Single substitutions in a nanobody designed against a TIGR02444 family protein

The target is a TIGR02444 family protein, modelled with this sequence: MSQHARLPLTLDQLWQFSLQYYSAREIKEACLHLQNHFHGNVNLLLMLKWLDEAKLTFAPQDWSKITQSLGNIESLLRDYRELRRKLKVHVSDSLYKETLHFELQLEKQQQTALVNCINSLTLTDCEHPHLVEQYCLQLGAERLVRIFIQPVSSQSHNL

The starting nanobody, numbered sequentially and not by an antibody scheme, is: QVQLQESGGGLVQAGGSLRLSCAASGYTYSPLEMGWYRQAPGKEREFVAAININGYTSYADSVKGRFTISRDNAKNTVYLQMNSLKPEDTAVYYCAADLLFTSDEKYWGQGTQVTVSS

The two are predicted to dock like this:
């Protein structure tokens, strides 16, 4: 609870954190498992992990604002991914590469929406926020909690 | 548009060396992972080497000890140093990049020919 206004979070900050964290094989596998078997949103998980490592939290009633911020872009990305997978065997490599470029733009829009949502909330300092754990439990993904609660400092010195 | 541009292929005698480069352009951030695959005539594309943003490397068994992958994140460029080349290394070598957080799909380059004569 600083007396000064907190500087806005940026897409670049979240994206760079996501690159470093997601690059570990165990983390990538756990994220895809959360998405494919528990209907989790990987970009939301990455933002929550960033907040946990920054020792920031939000009020419990703000969970609904965060899940609503995913809105139509989450549905669009999911439906687009299914379409892309169906197209893979029917289109040229060049056209398939274009479908991946469009998906990347949708991922950027999703992280942008999350950053905008987080910047609209009151964030407070918290030594142990446990936001990723809370999210996993909401999804019924208790078995993945152990993987995501490990401090990032134990994984890489590049963060 | 994201583009991957390979360079450094060519003709070399067995036992020789080549260095391949691949630059990723049209993308603001460093790729999660970059790597090399190769495809010989009549064969399926096979993994050669990869390096992630944190510098962790992996290699196919057939190239361990002969090939070295490295990465310059500031340039979004990956390099493959190929030493002790054999005729069976002859293939089109493709650069690949992993850019997405919600998929394991890769962006592919156009390929560069490596030919190793006996």
């Amino acid at each position: 609870m600083s007396q000064h206004a907190r500087l806005p979070l940026t897409l670049d900050q979240l994206w760079q954190f996501s690159l470093q964290y997601y690059s570990a094989r165990e983390i990538k596998e756990a994220c895809l498992h959360l998405q494919n078997h528990f209907h989790g949103n990987v970009n939301l998980l990455l933002m929550l992990k960033w907040l946990d490592e920054a020792k920031l939290t939000f009020a419990p009633q703000d969970w609904s604002k965060i899940t609503q911020s995913l809105g139509n872009i989450e549905s669009l990305l999911r439906d687009y991914r299914e379409l892309r997978r169906k197209l893979k065997v029917h289109v040229s490599d060049s056209l398939y590469k274009e479908t991946l470029h469009f998906e990347l733009q949708l991922e950027k829009q999703q992280q942008t929406a999350l950053v905008n949502c987080i910047n609209s909330l009151t964030l407070t300092d918290c030594e142990h926020p446990h936001l990723v754990e809370q999210y996993c439990l909401q999804l019924g993904a208790e078995r993945l909690v152990r993987i995501f609660i490990q401090p990032v400092s134990s994984q890489s010195h590049n963060l | 548009q994201v583009q991957l541009q390979e360079s450094g292929g060519g003709l070399v005698q067995a036992g020789g060396s080549l260095r391949l480069s691949c630059a990723a352009s049209g993308y603001t951030y460093s790729p999660l992972e970059m790597g090399w695959y190769r495809q010989a005539p009549g064969k399926e594309r096979e993994f050669v080497a990869a390096i992630n943003i944190n510098g962790y490397t992996s290699y196919a068994d057939s190239v361990k000890g002969r090939f070295t992958i490295s990465r310059d994140n500031a340039k979004n460029t990956v390099y493959l140093q190929m030493n002790s080349l054999k005729p069976e290394d002859t293939a089109v070598y493709y650069c690949a990049a992993d850019l997405l957080f919600t998929s394991d799909e890769k962006y592919w380059g156009q390929g560069t020919q490596v030919t190793v004569s006996s």

All structures and binding outcomes described here are computational estimates, and none has been measured.

Round 1 tests L32F in CDR1 of the binder, and its predicted effect on binding is probably a wash. The leucine lies against target L19, Y22 and S23, whereas the phenylalanine reaches only L19. The binder shifts, giving up a hydrogen bond from its Y29 to target D12 while gaining a salt bridge from its E33 to target K28. These and other exchanges may cancel out. The starting design remains the parent sequence, meaning the best design so far, on which the next substitution is made.

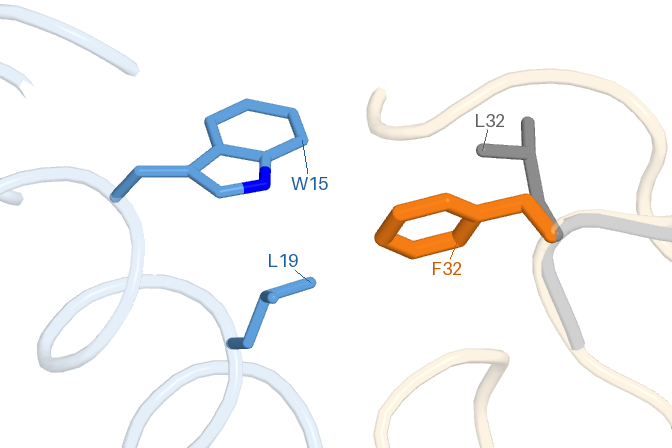
L32F with target W15 and L19, the old binder laid onto the new pose; the old side chain is gray, the new one orange and the target residues blue. Here and below, any dashes link polar atoms that lie close in one sampled model; a bond that most other predictions lack is treated as absent in the text.

In round 2, what S30G in CDR1 produces is unaltered predicted binding. The serine only grazes target L19, and the glycine has no stable partner. The pose moves again, bringing binder F47 against target R25 and drawing binder Y29 away from target D12 and W15. The serine side chain appears to contribute little, and the substitution is not kept.

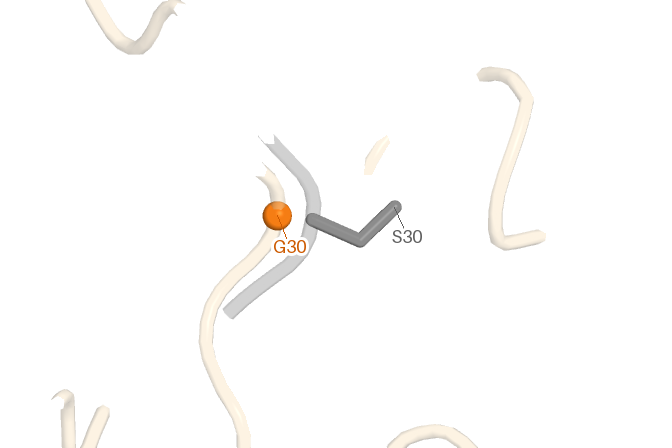
S30G, with the old binder superposed on the new pose and no target residue near enough to draw.

Round 3 compares N52Q in CDR2 with the parent sequence, and modelled binding is weaker. The asparagine rests against target S23 and hydrogen bonds to its backbone. Glutamine, longer by a methylene, still touches S23 but bonds to the backbone of target L19 instead, and the binder changes position. The shorter amide may fit this stretch of helix better, although the movement makes a local cause uncertain. N52 stays.

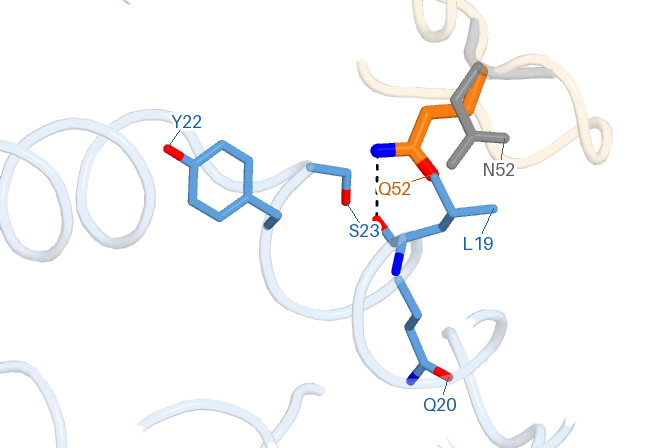
N52Q beside target L19, Q20, Y22 and S23, with the old binder overlaid on the new pose.

In terms of predicted binding, S30N in round 4 is neither a gain nor a loss relative to the parent sequence. The asparagine loses the serine's marginal contact with target L19 and finds no steady replacement in the shifted pose. Together with the glycine result, this suggests that binder position 30 lies outside the working interface. The serine is retained.

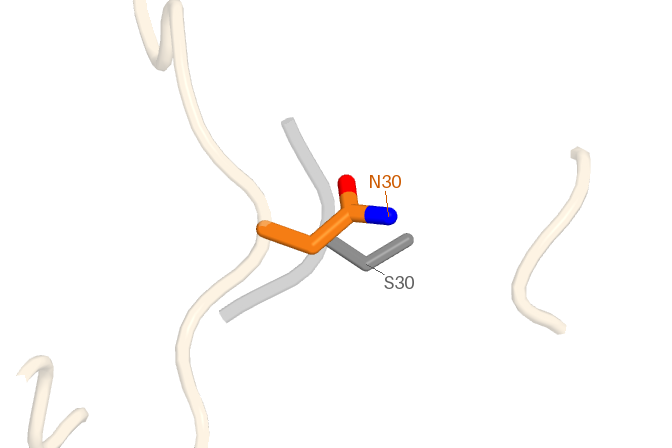
S30N, with the old binder placed on the new pose and no target residue within drawing distance.

Round 5 introduces L100R in CDR3, for which the prediction is a probable wash. Binder L100 sits against target E103, L104 and E107. The arginine contacts target L100 and forms a salt bridge with target E103, but it also brings its positive charge close to target R84. Attraction and repulsion plausibly offset each other on this patch of mixed charge, though the pose shifts as well. The parent sequence is unchanged.

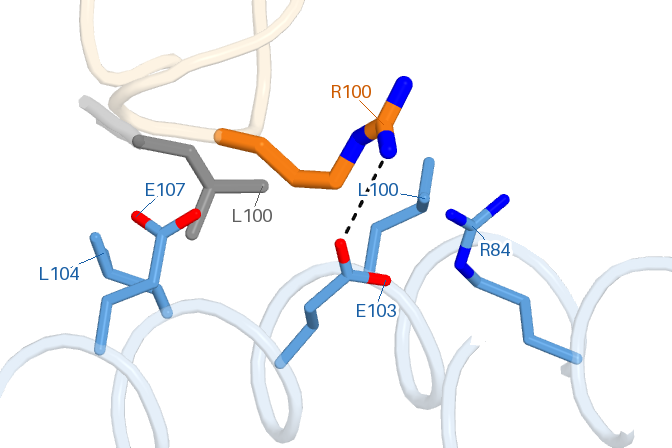
L100R in the binder, with target R84, L100, E103, L104 and E107.

In round 6, K106F in CDR3 produces much weaker predicted binding. The lysine makes only a glancing contact with target L100, and the phenylalanine variant cannot be placed reliably on the target. So small a contact does not explain so large a loss. An effect on the shape of the loop is one possibility, and K106 is kept.

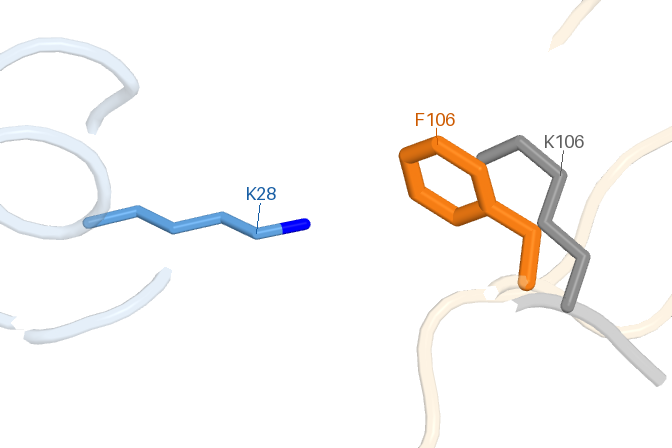
K106F, shown with target K28.

Round 7 sets F101A in CDR3 against the parent sequence, and computed binding is far weaker. The phenylalanine nestles among target W15, S18, L19, Y22, L46 and E107, while its backbone hydrogen bonds to Y22 and E107. With alanine, no dependable binding pose emerges. A methyl group probably leaves too much of this largely hydrophobic pocket empty to anchor the loop. The substitution is discarded.

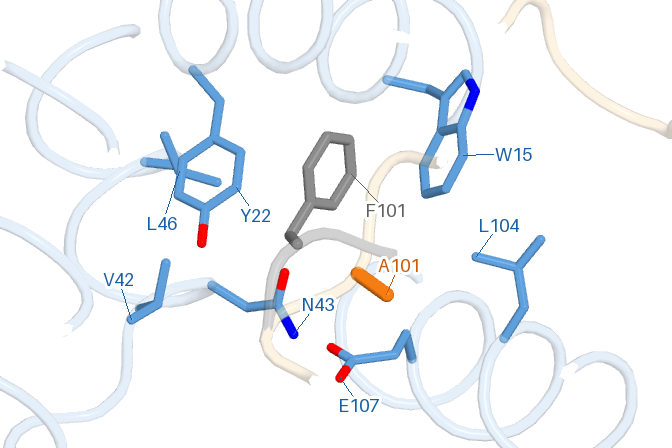
F101A among target W15, Y22, V42, N43, L46, L104 and E107.

For predicted binding, N54H in round 8 is a step backward from the parent sequence. This CDR2 asparagine hydrogen bonds to target S23 and to the backbone of target Q20. Histidine keeps the Q20 bond and leans on that residue, but loses the bond to S23. The bonds from binder N52 to the target S23 backbone and from the binder T102 backbone to target R81 also disappear. The bulkier ring seems to disturb a closely fitted polar network, and N54 remains.

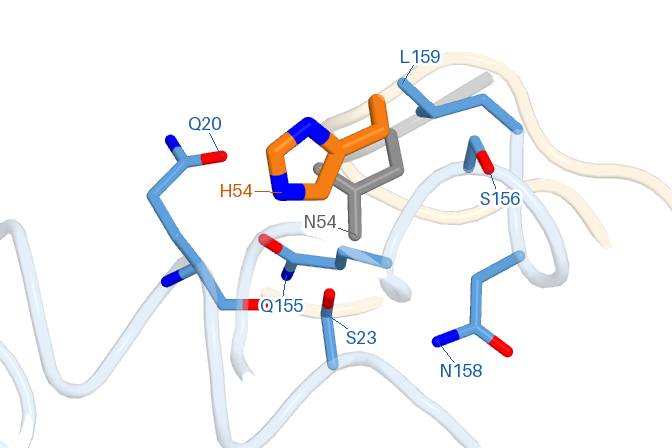
N54H near target Q20, S23, Q155, S156, N158 and L159.

Round 9 makes S103I in CDR3, and the prediction is a probable impairment of binding. The serine hydrogen bonds to target R84, whereas the isoleucine variant has no trustworthy pose from which to read contacts. Isoleucine has no hydroxyl and would present a branched hydrocarbon to a charged surface, which may account for the loss. S103 is retained.

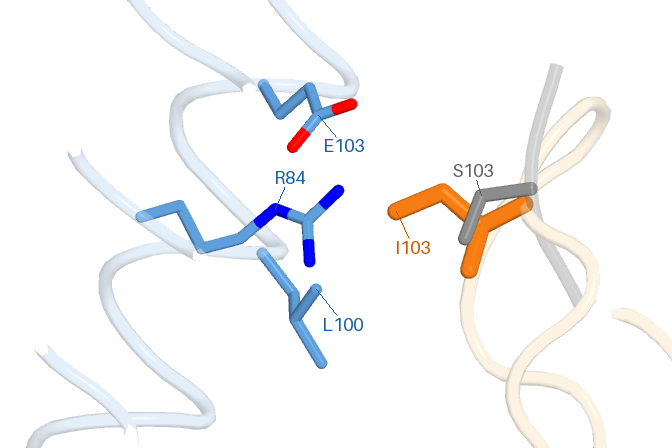
S103I with target R84, L100 and E103.

What L99I in CDR3 yields in round 10 is essentially unaltered modelled binding. The leucine only brushes target L104 and E107, and the isoleucine brushes L104 alone. Elsewhere, binder Y107 gains contact with target K97 and loses its hydrogen bond to the backbone of target H101. Exchanging isomers at such a lightly engaged position appears to matter little, and the leucine stays.

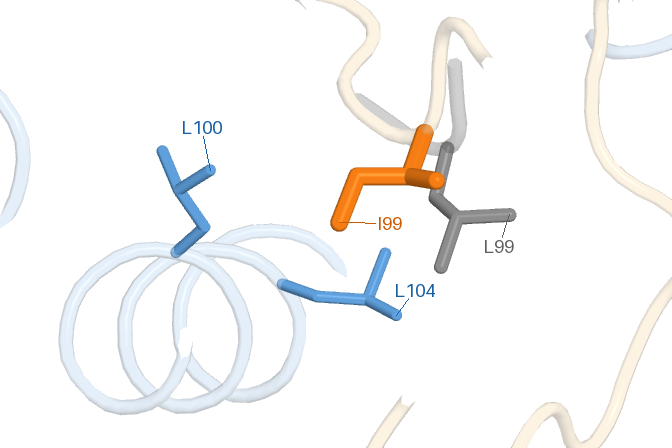
L99I next to target L100 and L104.

Round 11 weighs F101K against the parent sequence, and expected binding is far weaker. The phenylalanine fills the pocket around target W15, Y22 and L46, while the lysine variant fails to settle into a credible pose. Lysine is long, but it would carry a charge into mostly nonpolar surroundings. Read alongside the alanine result, this suggests that the pocket needs both bulk and hydrophobicity. The substitution is dropped.

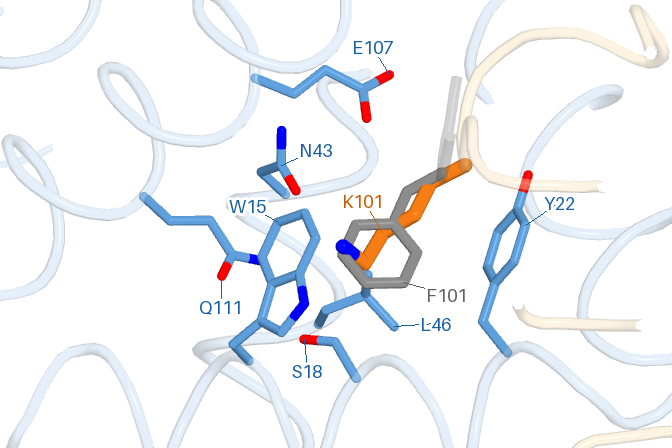
F101K among target W15, S18, Y22, N43, L46, E107 and Q111.

In terms of predicted binding, Y29F in round 12 is an improvement over the parent sequence. The CDR1 tyrosine hydrogen bonds to target D12 and lies against D12, W15 and L19. Without the hydroxyl, the ring sits against target H101 in a shifted pose. Binder V2 now meets target K97, binder F47 meets target R25, and binder E33 forms a salt bridge with target K28. In exchange, binder Y27 leaves target L104, binder L32 leaves target Y22, and binder N52 loses its bond to the target S23 backbone.

Similar rearrangements appear in earlier rounds without any benefit, so the movement alone is unlikely to explain the gain. A less polar ring may simply suit the site beside target H101 better than tyrosine does. Y29F enters the parent sequence.

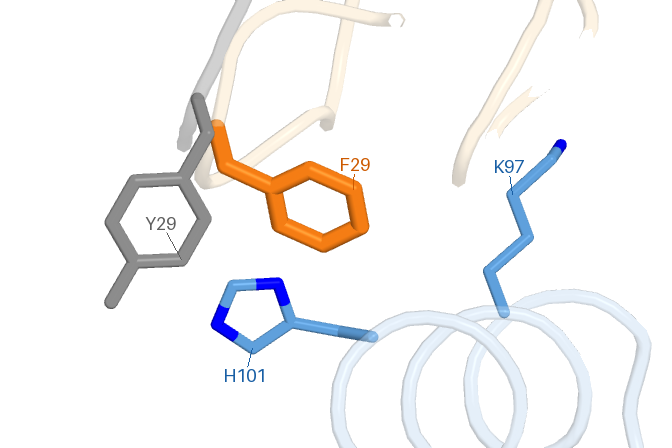
Y29F with target K97 and H101, the old binder superposed on the new pose.

Round 13 adds L100T in CDR3, and the prediction is a probable improvement in binding. In the current pose, binder L100 touches target L100, E103 and L104. Threonine keeps the contacts with target L100 and E103 but gives up L104, and binder E105 comes to rest against target L100. A small, neutral, polar side chain may suit the charged surroundings better than leucine, without the repulsion from target R84 that arginine risks. L100T is carried forward with Y29F.

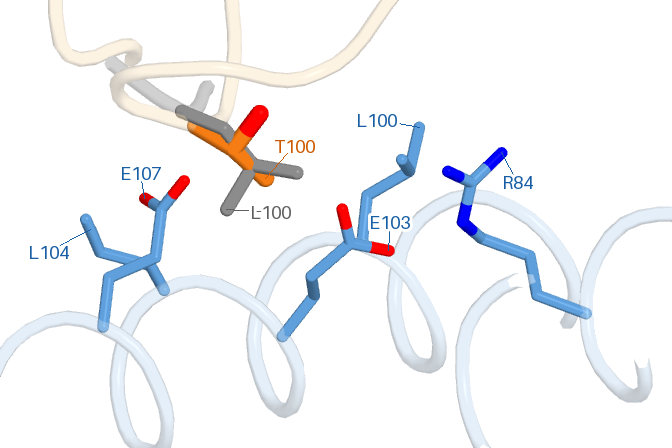
L100T in the binder, with target R84, L100, E103, L104 and E107.

In round 14, T102R in CDR3 produces much weaker computed binding. The threonine touches target V42, hydrogen bonds through its backbone to target Q35 and E107, and bonds through its hydroxyl to target R81 and E107. Arginine still contacts Q35 and E107 but hydrogen bonds only to Q35, and its charge lies close to that of R81. The broken network and the repulsion probably combine to cause the large loss. T102 is kept.

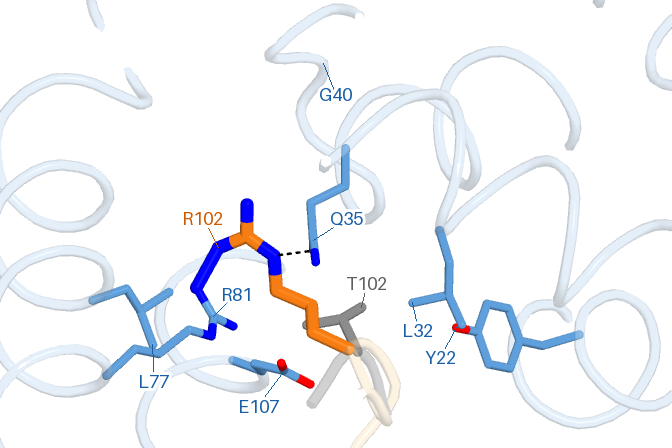
T102R surrounded by target Y22, L32, Q35, G40, L77, R81 and E107.

Round 15 compares L99Q with the parent sequence, and predicted binding is equivalent. The leucine now lies against target K97 and L100, of which the glutamine retains only L100. Binder E105 gains a salt bridge with target R84, while binder Y56 loses contact with target L19. Position 99 thus seems to tolerate a polar side chain as well as an aliphatic one, and the substitution is not adopted.

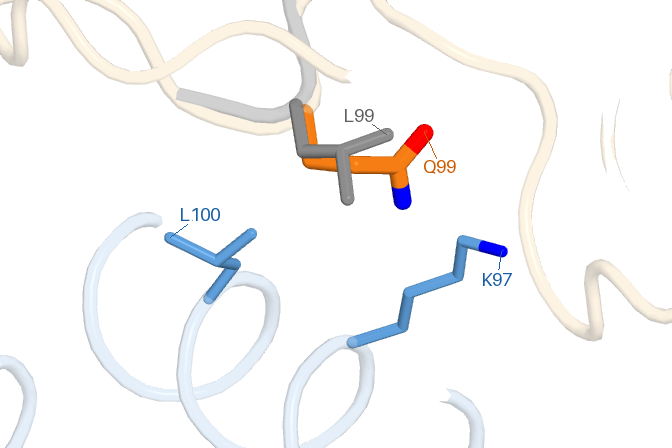
L99Q beside target K97 and L100.

As regards modelled binding, T102W in round 16 is a step backward from the parent sequence. The tryptophan spreads across target Y22, V42, N43, L46 and E107 and still hydrogen bonds to Q35 and E107. However, the threonine's bond to target R81 and its backbone bond to E107 are gone. Its neighbours also lose ground, with binder F101 leaving target L46 and binder T100 leaving target E103. The added surface apparently does not repay the lost polar fit and the crowding of the loop, and the threonine stays.

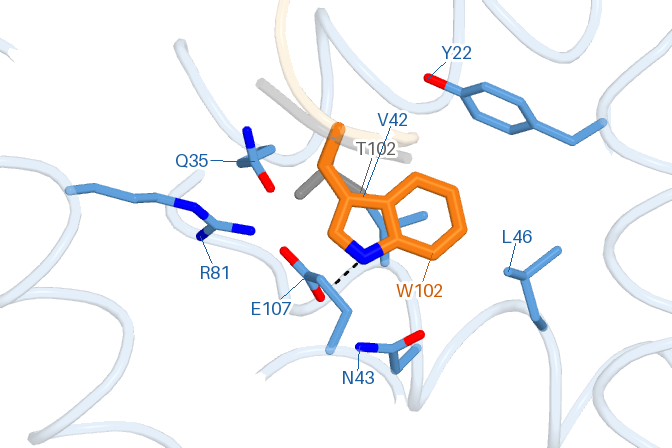
T102W with target Y22, Q35, V42, N43, L46, R81 and E107.

Round 17 tests F101L, which is predicted to be a probable improvement in binding. The phenylalanine contacts target W15, S18, Y22 and L46. Leucine keeps only the Y22 contact but preserves the backbone hydrogen bonds to target Y22 and E107. Meanwhile, binder L32 reaches target W15, and binder E105 gains a salt bridge with target R84 and a hydrogen bond to target Y96.

Unlike alanine or lysine, leucine offers substantial hydrophobic bulk with no charge. Being smaller than phenylalanine, it may also let the surrounding loops seat more closely, which would explain a gain despite its own reduced contact. F101L joins the parent sequence.

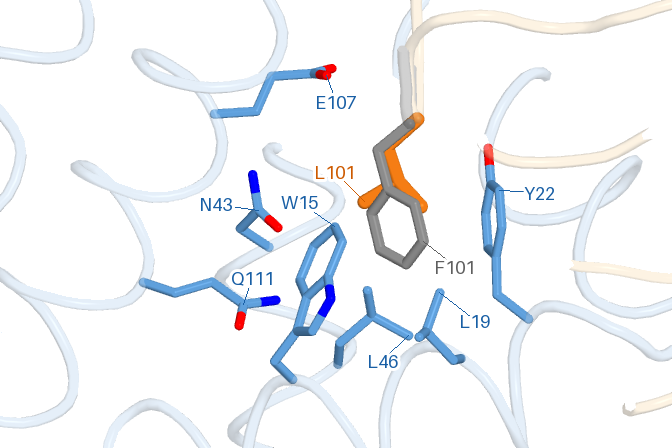
F101L among target W15, L19, Y22, N43, L46, E107 and Q111.

In round 18, what T57A in CDR2 produces is unaltered predicted binding. The threonine shares a backbone-to-backbone hydrogen bond with target N158, whereas the alanine has no persistent contact, and binder L32 also loses touch with target L19. N158 lies in a loop at the end of the target chain, where a bond may be worth little. T57 is retained.

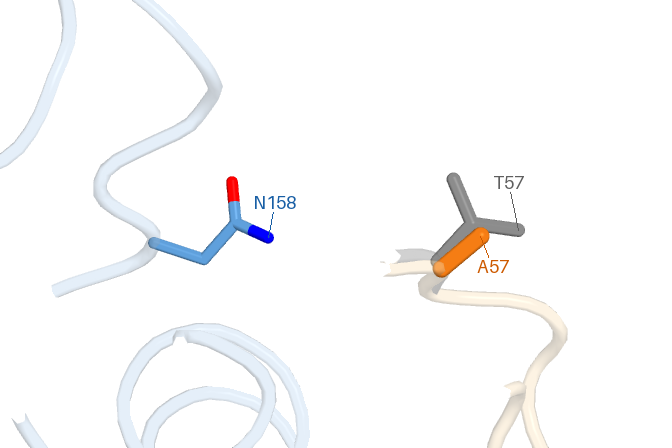
T57A, shown with target N158.

The best design overall comes from round 17 and carries Y29F, L100T and F101L. It is predicted to bind far better than the starting nanobody, and its interface is modelled with confidence.

Its sequence is: QVQLQESGGGLVQAGGSLRLSCAASGYTFSPLEMGWYRQAPGKEREFVAAININGYTSYADSVKGRFTISRDNAKNTVYLQMNSLKPEDTAVYYCAADLTLTSDEKYWGQGTQVTVSS

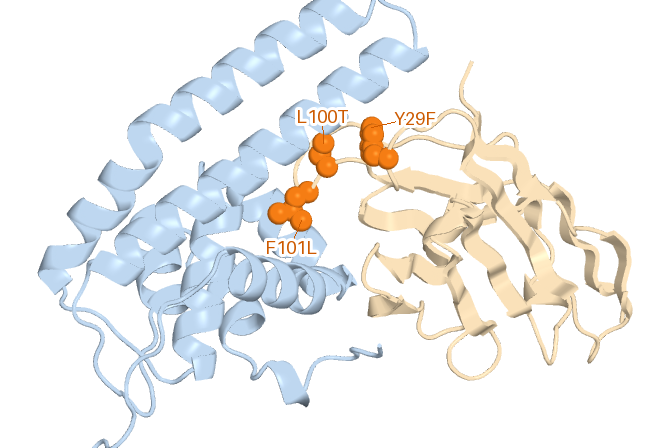
The whole final complex, with the target in pale blue, the binder in pale orange and the side chains that differ from the start as orange spheres.

The predictions favor a binder anchored on the target's helices by CDR3. Position 101 needs a sizeable nonpolar side chain beside target Y22, with leucine preferred to phenylalanine. Position 102 is best served by threonine, whose hydroxyl and backbone bond to target Q35, R81 and E107. Threonine is also favored at position 100, beside target E103, and serine at position 103, facing target R84. Binder D98 and E105 add salt bridges to target K28 and to target R84 and K88 respectively, although neither position is varied here.

Outside CDR3, the predictions favor phenylalanine at binder position 29, against target K97 and H101, and compact asparagines at positions 52 and 54 along the helix bearing target Q16 and L19. Binder positions 30, 32, 57 and 99 appear indifferent to the substitutions tried. The changes to avoid are alanine or lysine at 101, arginine or tryptophan at 102, isoleucine at 103, the larger glutamine at 52 or histidine at 54, and phenylalanine in place of K106.